Biochemist: The target is a winged helix-turn-helix domain-containing protein from the TACK group of archaea, possibly just one domain of it.

Its sequence is: MNLDEYSKEQLWKMLVDAVHGSFMYASHKAYVRDSILPSQPEVSALELAERLSIPIAEGIVILEELAEAKKAQAAQPK

The starting nanobody is: QVQLQESGGGLVQPGGSLRLSCAASGTDPIVFITGWYRQAPGKERELVASITIRGSTDYAESVEGRFTISRDNVKNTLYLQMNSLKPEDTAMYYCRDKLTNSWGQGTQVTVSS

A model of the two together, with the target as the first chain:
Amino acid sequence: MNLDEYSKEQLWKMLVDAVHGSFMYASHKAYVRDSILPSQPEVSALELAERLSIPIAEGIVILEELAEAKKAQAAQPK
Amino acid sequence: QVQLQESGGGLVQPGGSLRLSCAASGTDPIVFITGWYRQAPGKERELVASITIRGSTDYAESVEGRFTISRDNVKNTLYLQMNSLKPEDTAMYYCRDKLTNSWGQGTQVTVSS
Repeated sequence: MNLDEYSKEQLWKMLVDAVHGSFMYASHKAYVRDSILPSQPEVSALELAERLSIPIAEGIVILEELAEAKKAQAAQPK
Repeated sequence: QVQLQESGGGLVQPGGSLRLSCAASGTDPIVFITGWYRQAPGKERELVASITIRGSTDYAESVEGRFTISRDNVKNTLYLQMNSLKPEDTAMYYCRDKLTNSWGQGTQVTVSS
């Protein structure tokens, strides 16, 4: 398989699918959203990986999805 | 060890413009550079602008409409275009690698008559 044939978006989706395969993903994401980000809005993916004992890739996906959700809310009609 | 380098700062008059750049150095750096921060003397470091992997942007209220964050994924470089600069924008400007929370050395922006 030649990785050069995958687009950046396809590779990101594959990573997200792998991360979402963890049964704890939803719990980890909610904990970051509700318990970590309010007091540490600048938390790193590495710090999440260490605090939650998760792969750093899961920390990246959590942070990206929460950032995208915040932006999508700001764009909603009122 | 990845090192972040900010550049493009300087002394500028009110109403002027500057373009900041942030690049990672080292062999095949793995970085997650998502935002520009600033710290004025006696104040805490604050987020100025951020950009997600998918390209969604967010800005501090004090700079919205004047600053534009962008990323060149080929050069792996983060930019901050700063227009209509005000004395209140005077600060040391930093980029940050969100993978490890590493900071660059910063680039000074001074807006003065």

Where is the site?

Structural biologist: It spans several helices and the loop from target P41 to S44. Numbering runs sequentially along each chain, with no antibody scheme. All the structures and outcomes here are computed, so they are plausible but unmeasured.

Biochemist: What do the replacements T52H and I53R in the binder's CDR2 do?

Structural biologist: Predicted affinity falls, so the starting nanobody remains our baseline, the best design so far. Neither has a reliable pose, so contacts cannot explain the difference.

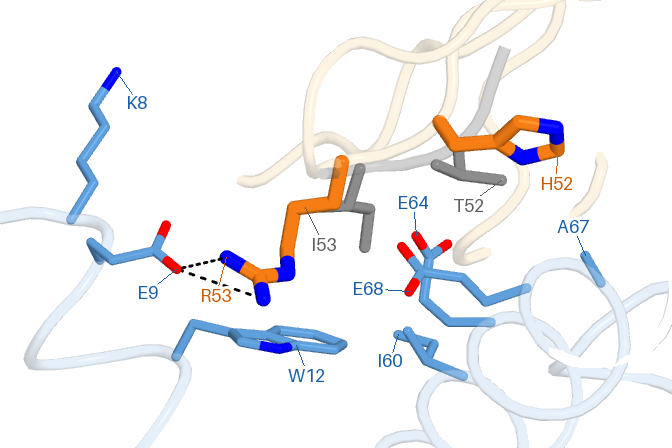
T52H and I53R near target W12, E64 and E68, with old side chains gray, new ones orange and target residues blue. The close-ups each come from a single predicted structure, whose polar contacts are dashed; a bond that most other predictions lack is treated as absent in the text.

Biochemist: And I53Y with K98R in CDR3?

Structural biologist: This pair is predicted to improve binding and becomes the baseline. A defined pose emerges: binder Y53 lies against target W12 and hydrogen-bonds to the K8 backbone, while its own backbone bonds to E64. Binder R98 forms a salt bridge with target E42, touches L63, and hydrogen-bonds to the backbones of P41, E42, V43 and A45. Arginine's several donors plausibly suit the loop's carbonyls, though either replacement could drive the gain.

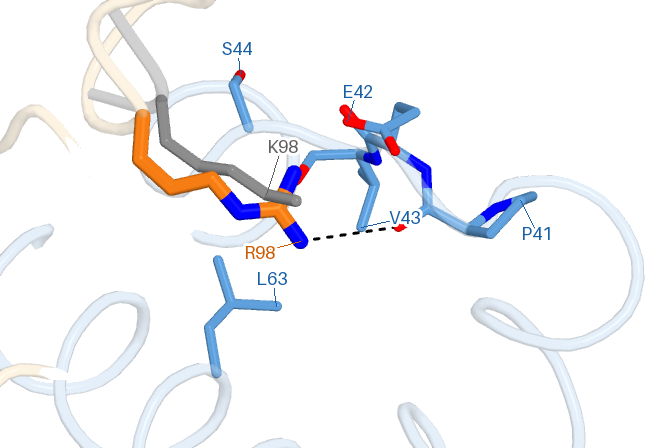
K98R beside target P41, E42, V43 and L63.

Biochemist: What about F32I in CDR1 with T52Y?

Structural biologist: The calculation strongly disfavors them, and the pose becomes uncertain. In the baseline, binder F32 rests on target I60 and E64, while binder T52 touches A67 and hydrogen-bonds to E68. A bulky tyrosine may not fit where threonine does.

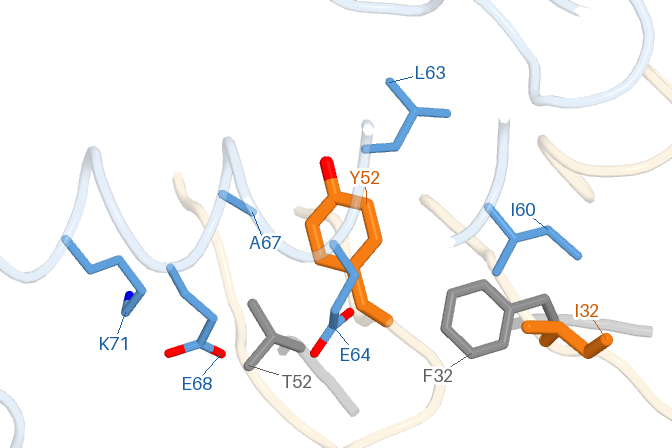
F32I and T52Y with target I60, E64, A67 and E68.

Biochemist: How do F32M, S56H and N101D fare?

Structural biologist: They are predicted to bind far worse, with no dependable placement. Besides altering binder F32, they put two hydrogen bonds at risk: binder S56 to target E68, and binder N101 to the E42 backbone. An aspartate near that glutamate could also be repelled.

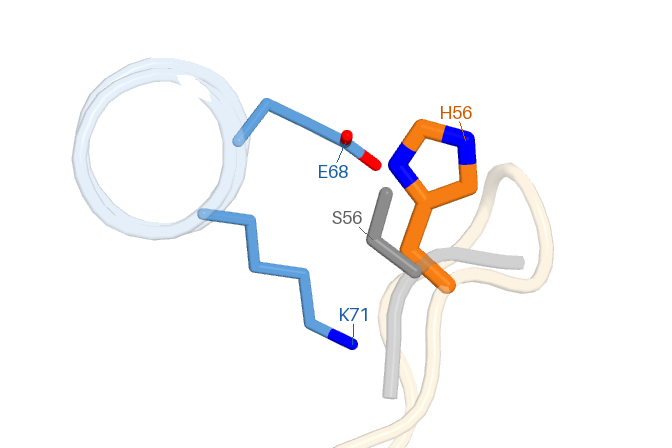
S56H beside target E68 and K71.

Biochemist: Suppose the design has S56M, D58P and L99R.

Structural biologist: Predicted affinity falls sharply, and no clear pose remains. Binder L99 pairs its backbone with target A45 and L46 and sets its side chain against I56 and I60. That greasy patch probably suits arginine poorly, although the other replacements may contribute.

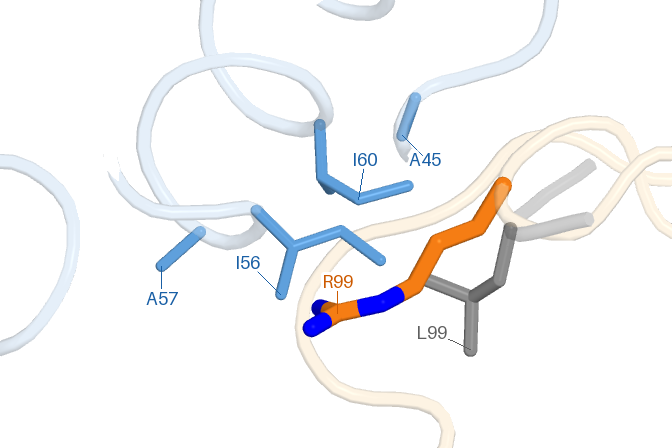
L99R, laid onto the earlier design's pose, near target A45, I56 and I60.

Biochemist: What happens with D58Y, R96K and T100N?

Structural biologist: They are predicted to destabilize the complex greatly, leaving its geometry unresolved. In the baseline, binder R96 makes a salt bridge with target E42, T100 leans on target L46, and D58 only grazes target K71. Lysine keeps the charge but may not reproduce arginine's forked grip on a carboxylate.

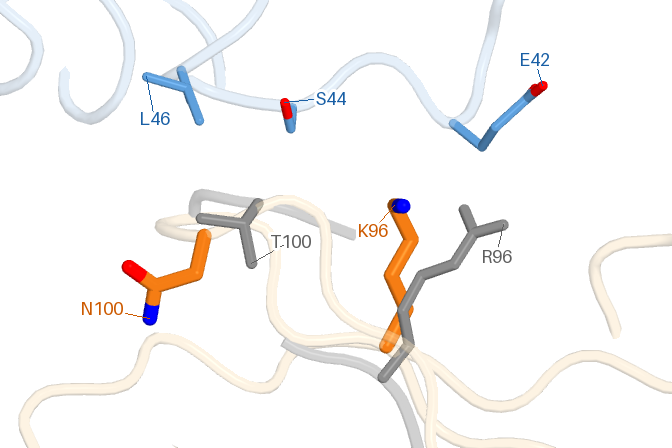
R96K and T100N with target E42, S44 and L46.

Biochemist: And T52D, T57E and L99N?

Structural biologist: This design is heavily disfavored by the calculation and cannot be placed reliably. Binder T57 only brushes target K71, so I suspect the others: D52 would put a negative charge beside target E68, and N99 a polar amide against the two isoleucines.

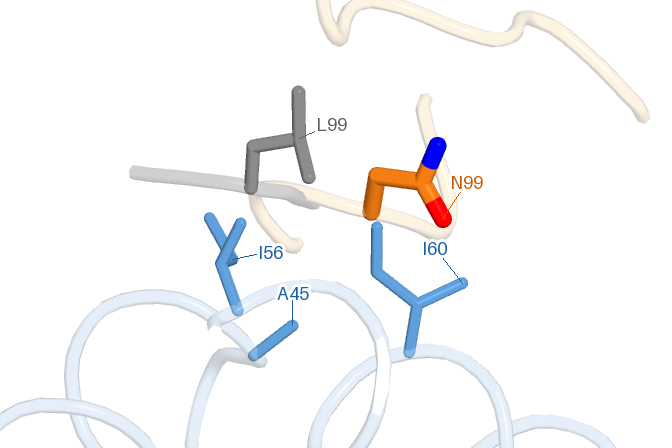
L99N near target A45, I56 and I60.

Biochemist: What does F32I do alone?

Structural biologist: It is predicted to impair binding severely, and the pose is again uncertain. This baseline seems to depend on the phenylalanine's packing against target I60 and E64, which a smaller, branched side chain may not supply in these surroundings.

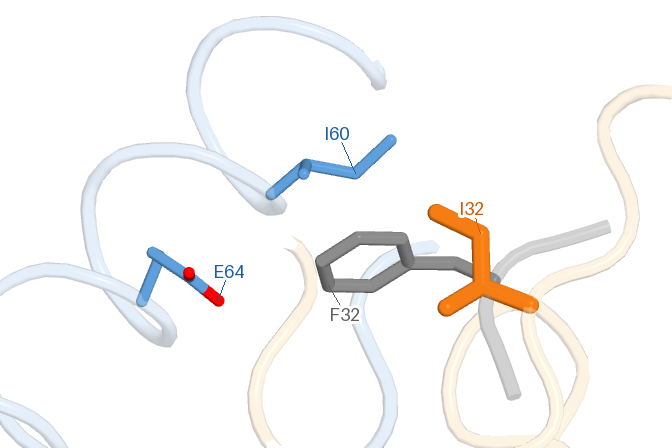
F32I beside target I60 and E64.

Biochemist: How about Y53W with D58Q?

Structural biologist: That is predicted to bind worse, without a trustworthy pose. Tryptophan is larger than binder Y53 and lacks its hydroxyl, so it may forfeit the bond to the target's K8 backbone. The share due to D58Q is unknown.

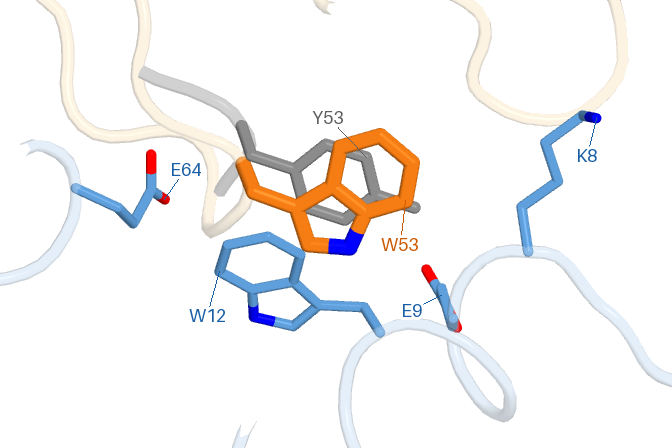
Y53W with target K8, W12 and E64.

Biochemist: What of I30F and I33F in CDR1, together with L99V?

Structural biologist: Predicted affinity rises, and all three enter the baseline. Binder I33 has no steady contact, whereas F33 reaches target L63 and E64, plausibly thanks to its longer ring. V99 keeps the packing against target I56 and I60 and the backbone bond to L46, though not to A45. Position 30 makes no lasting contact either way, and binder F32, T52 and T100 each lose some packing.

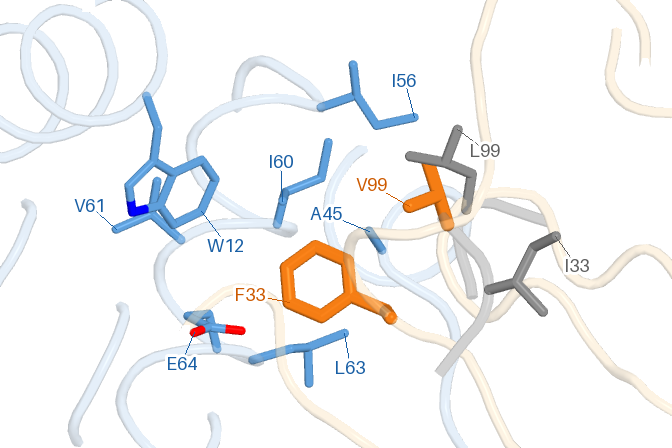
I33F and L99V with target I56, I60, L63 and E64.

Biochemist: On that baseline, what do Y53F, R54T and R98K do?

Structural biologist: They are predicted to impair binding. Binder F53 still meets target W12 but, lacking a hydroxyl, loses the K8 hydrogen bond. T54 hydrogen-bonds to target E68 instead of E64. K98 gains a salt bridge with target E64 but gives up arginine's bonds to P41 and V43, and binder F33 loses its packing. The new polar contacts apparently do not compensate.

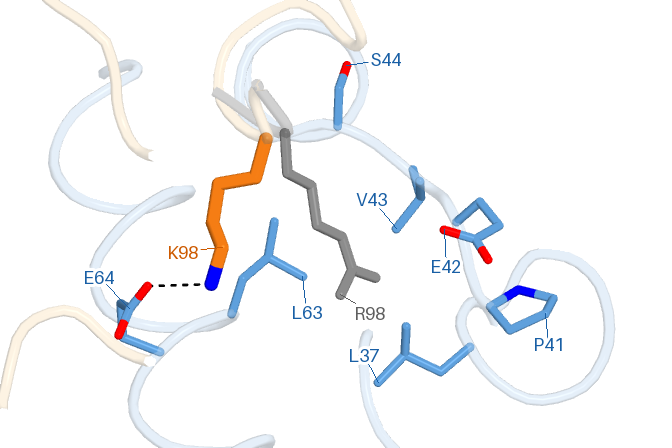
R98K among target P41, E42, V43 and E64.

Biochemist: And T34M by itself?

Structural biologist: The calculation favors it, so it is carried forward. Neither residue at this CDR1 position steadily touches the target. Binder F30 now rests against target K8, which hints at an indirect effect on the loop, but the contacts do not settle the cause.

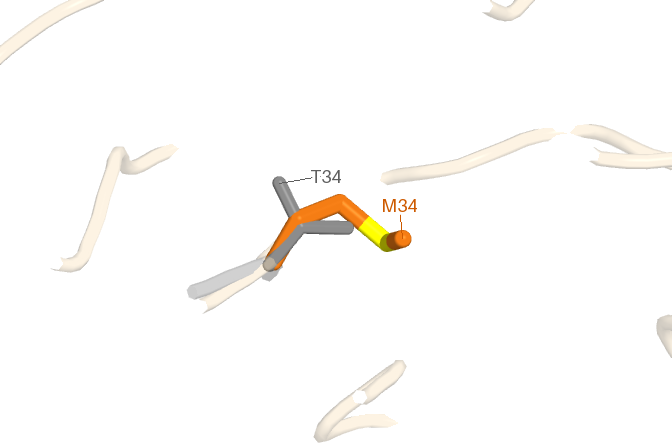
T34M, with no target residue close enough to draw.

Biochemist: What comes of F30K, T52V and V99Y?

Structural biologist: Predicted affinity falls steeply, and the model cannot settle on a pose. Binder K30 would bring like charge toward target K8, V52 lacks the hydroxyl that bonds to target E68, and Y99 may crowd target I56 and I60. Any of these could be responsible.

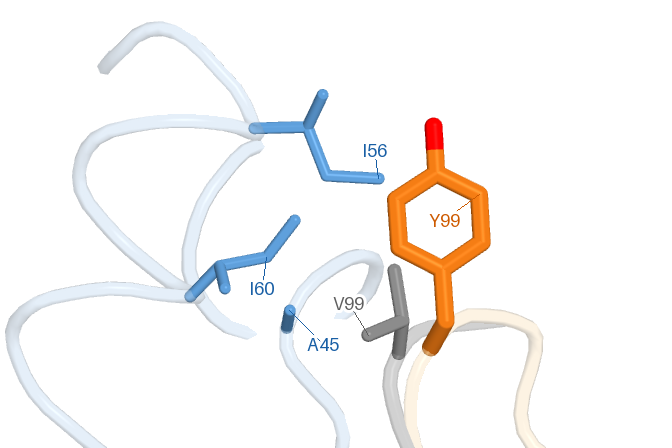
V99Y near target A45, I56 and I60.

Biochemist: How does V31L with R54G compare?

Structural biologist: The pair is predicted to stabilize the complex and joins the baseline. Binder G54 loses arginine's contact with target W12 but keeps the backbone bond to E64, so that side chain looks dispensable. Position 31 has no steady contact before or after, yet nearby the backbone of binder P29 now bonds to target K8, and F30 reaches target L11.

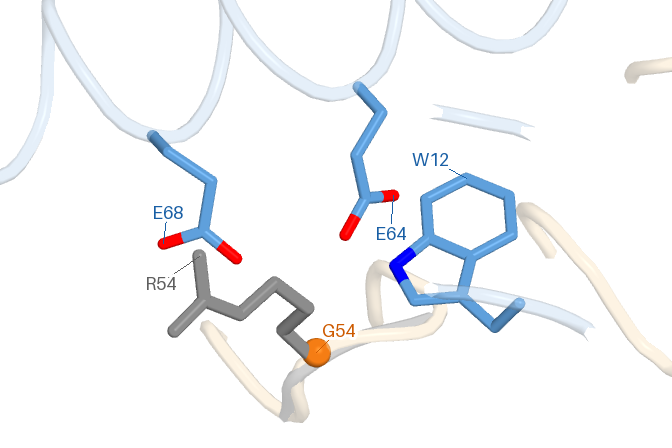
R54G with target W12, E64 and E68.

Biochemist: What about P29D, S56D and R98L?

Structural biologist: This design is predicted to bind much worse and has no credible pose. Leucine cannot replace the side-chain hydrogen bonds from binder R98 to target P41 and V43, and D56 would sit near the acidic target E68. Both are plausible penalties, inseparable here from P29D.

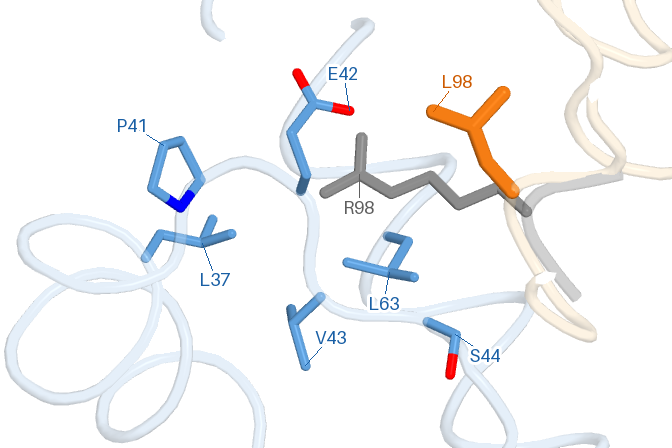
R98L, laid onto the earlier design's pose, near target P41, E42, V43 and L63.

Biochemist: And P29I, F30W, F32I and D58T?

Structural biologist: Together they are predicted to bind better, making a new baseline. Binder W30 adds target W12 to phenylalanine's contacts with K8 and L11. I29 keeps the backbone bond to K8, and T58 loses a faint touch on target K71. Binder F33, L47 and N101 gain packing, while N73 and V99 lose contacts.

Binder I32 covers target W12 and I60 just as F32 does. Since F32I alone is strongly disfavored in an earlier baseline, the remodelled CDR1 around it may be what makes it acceptable.

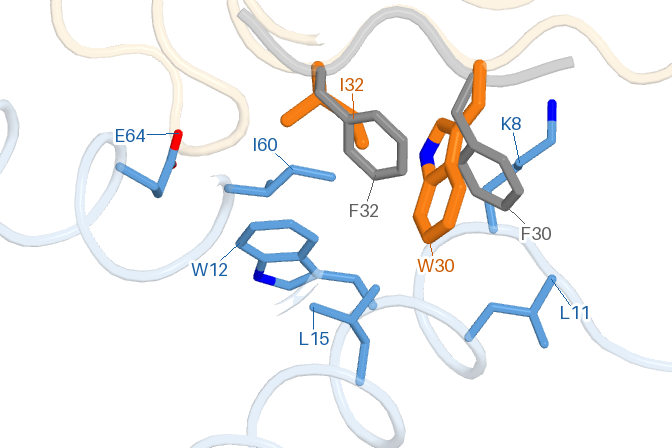
F30W and F32I with target K8, L11, W12 and I60.

Biochemist: What do G54L, S56T and R98W give?

Structural biologist: They are predicted to destabilize the complex markedly, leaving the pose undefined. Tryptophan probably cannot mimic the bonds from binder R98 to the target loop. The other replacements could disturb CDR2, where G54 bonds to target E64 and S56 to E68.

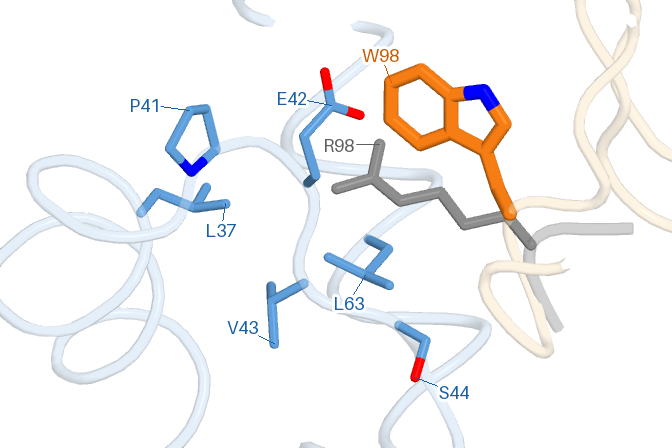
R98W beside target P41, E42, V43 and L63.

Biochemist: Which design is best overall?

Structural biologist: The one carrying P29I, I30W, V31L, F32I, I33F, T34M, I53Y, R54G, D58T, K98R and L99V. It is predicted to bind far better than the start, with a confidently modelled interface.

Its sequence is: QVQLQESGGGLVQPGGSLRLSCAASGTDIWLIFMGWYRQAPGKERELVASITYGGSTTYAESVEGRFTISRDNVKNTLYLQMNSLKPEDTAMYYCRDRVTNSWGQGTQVTVSS

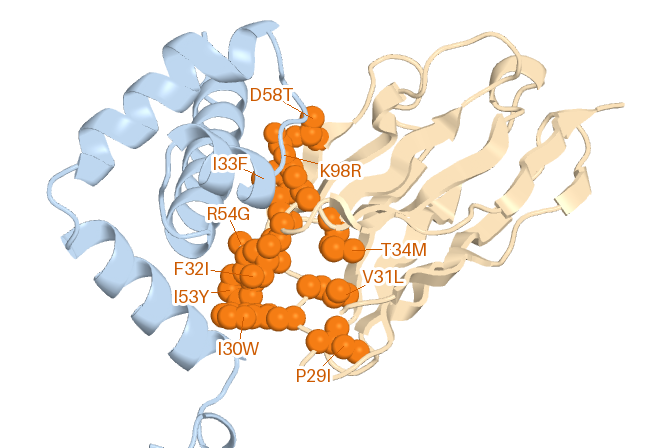
The whole final complex, with the target pale blue, the binder pale orange and side chains that differ from the start as orange spheres.

Biochemist: So what does this target want from a binder?

Structural biologist: The predictions favor arginines at binder positions 96 and 98 for the loop around target E42, supported by framework Y37 and L47. They favor a modest aliphatic residue at 99, lying against target I60 and pairing backbones with L46. CDR1 supplies hydrophobic cover: W30 on target K8, L11 and W12, F33 on target L63, E64 and A67, and phenylalanine or, depending on its neighbors, isoleucine at 32. In CDR2, Y53 offers target W12 a ring and K8 a hydroxyl, glycine suffices at 54, and the small hydroxyl residues T52 and S56 bond to target E68.

Designs that replace binder R98 or Y53, put polar or bulky residues at 99, or alter T52 or S56 are disfavored by the calculation. Those replacements come in combinations, so each individual preference remains an inference.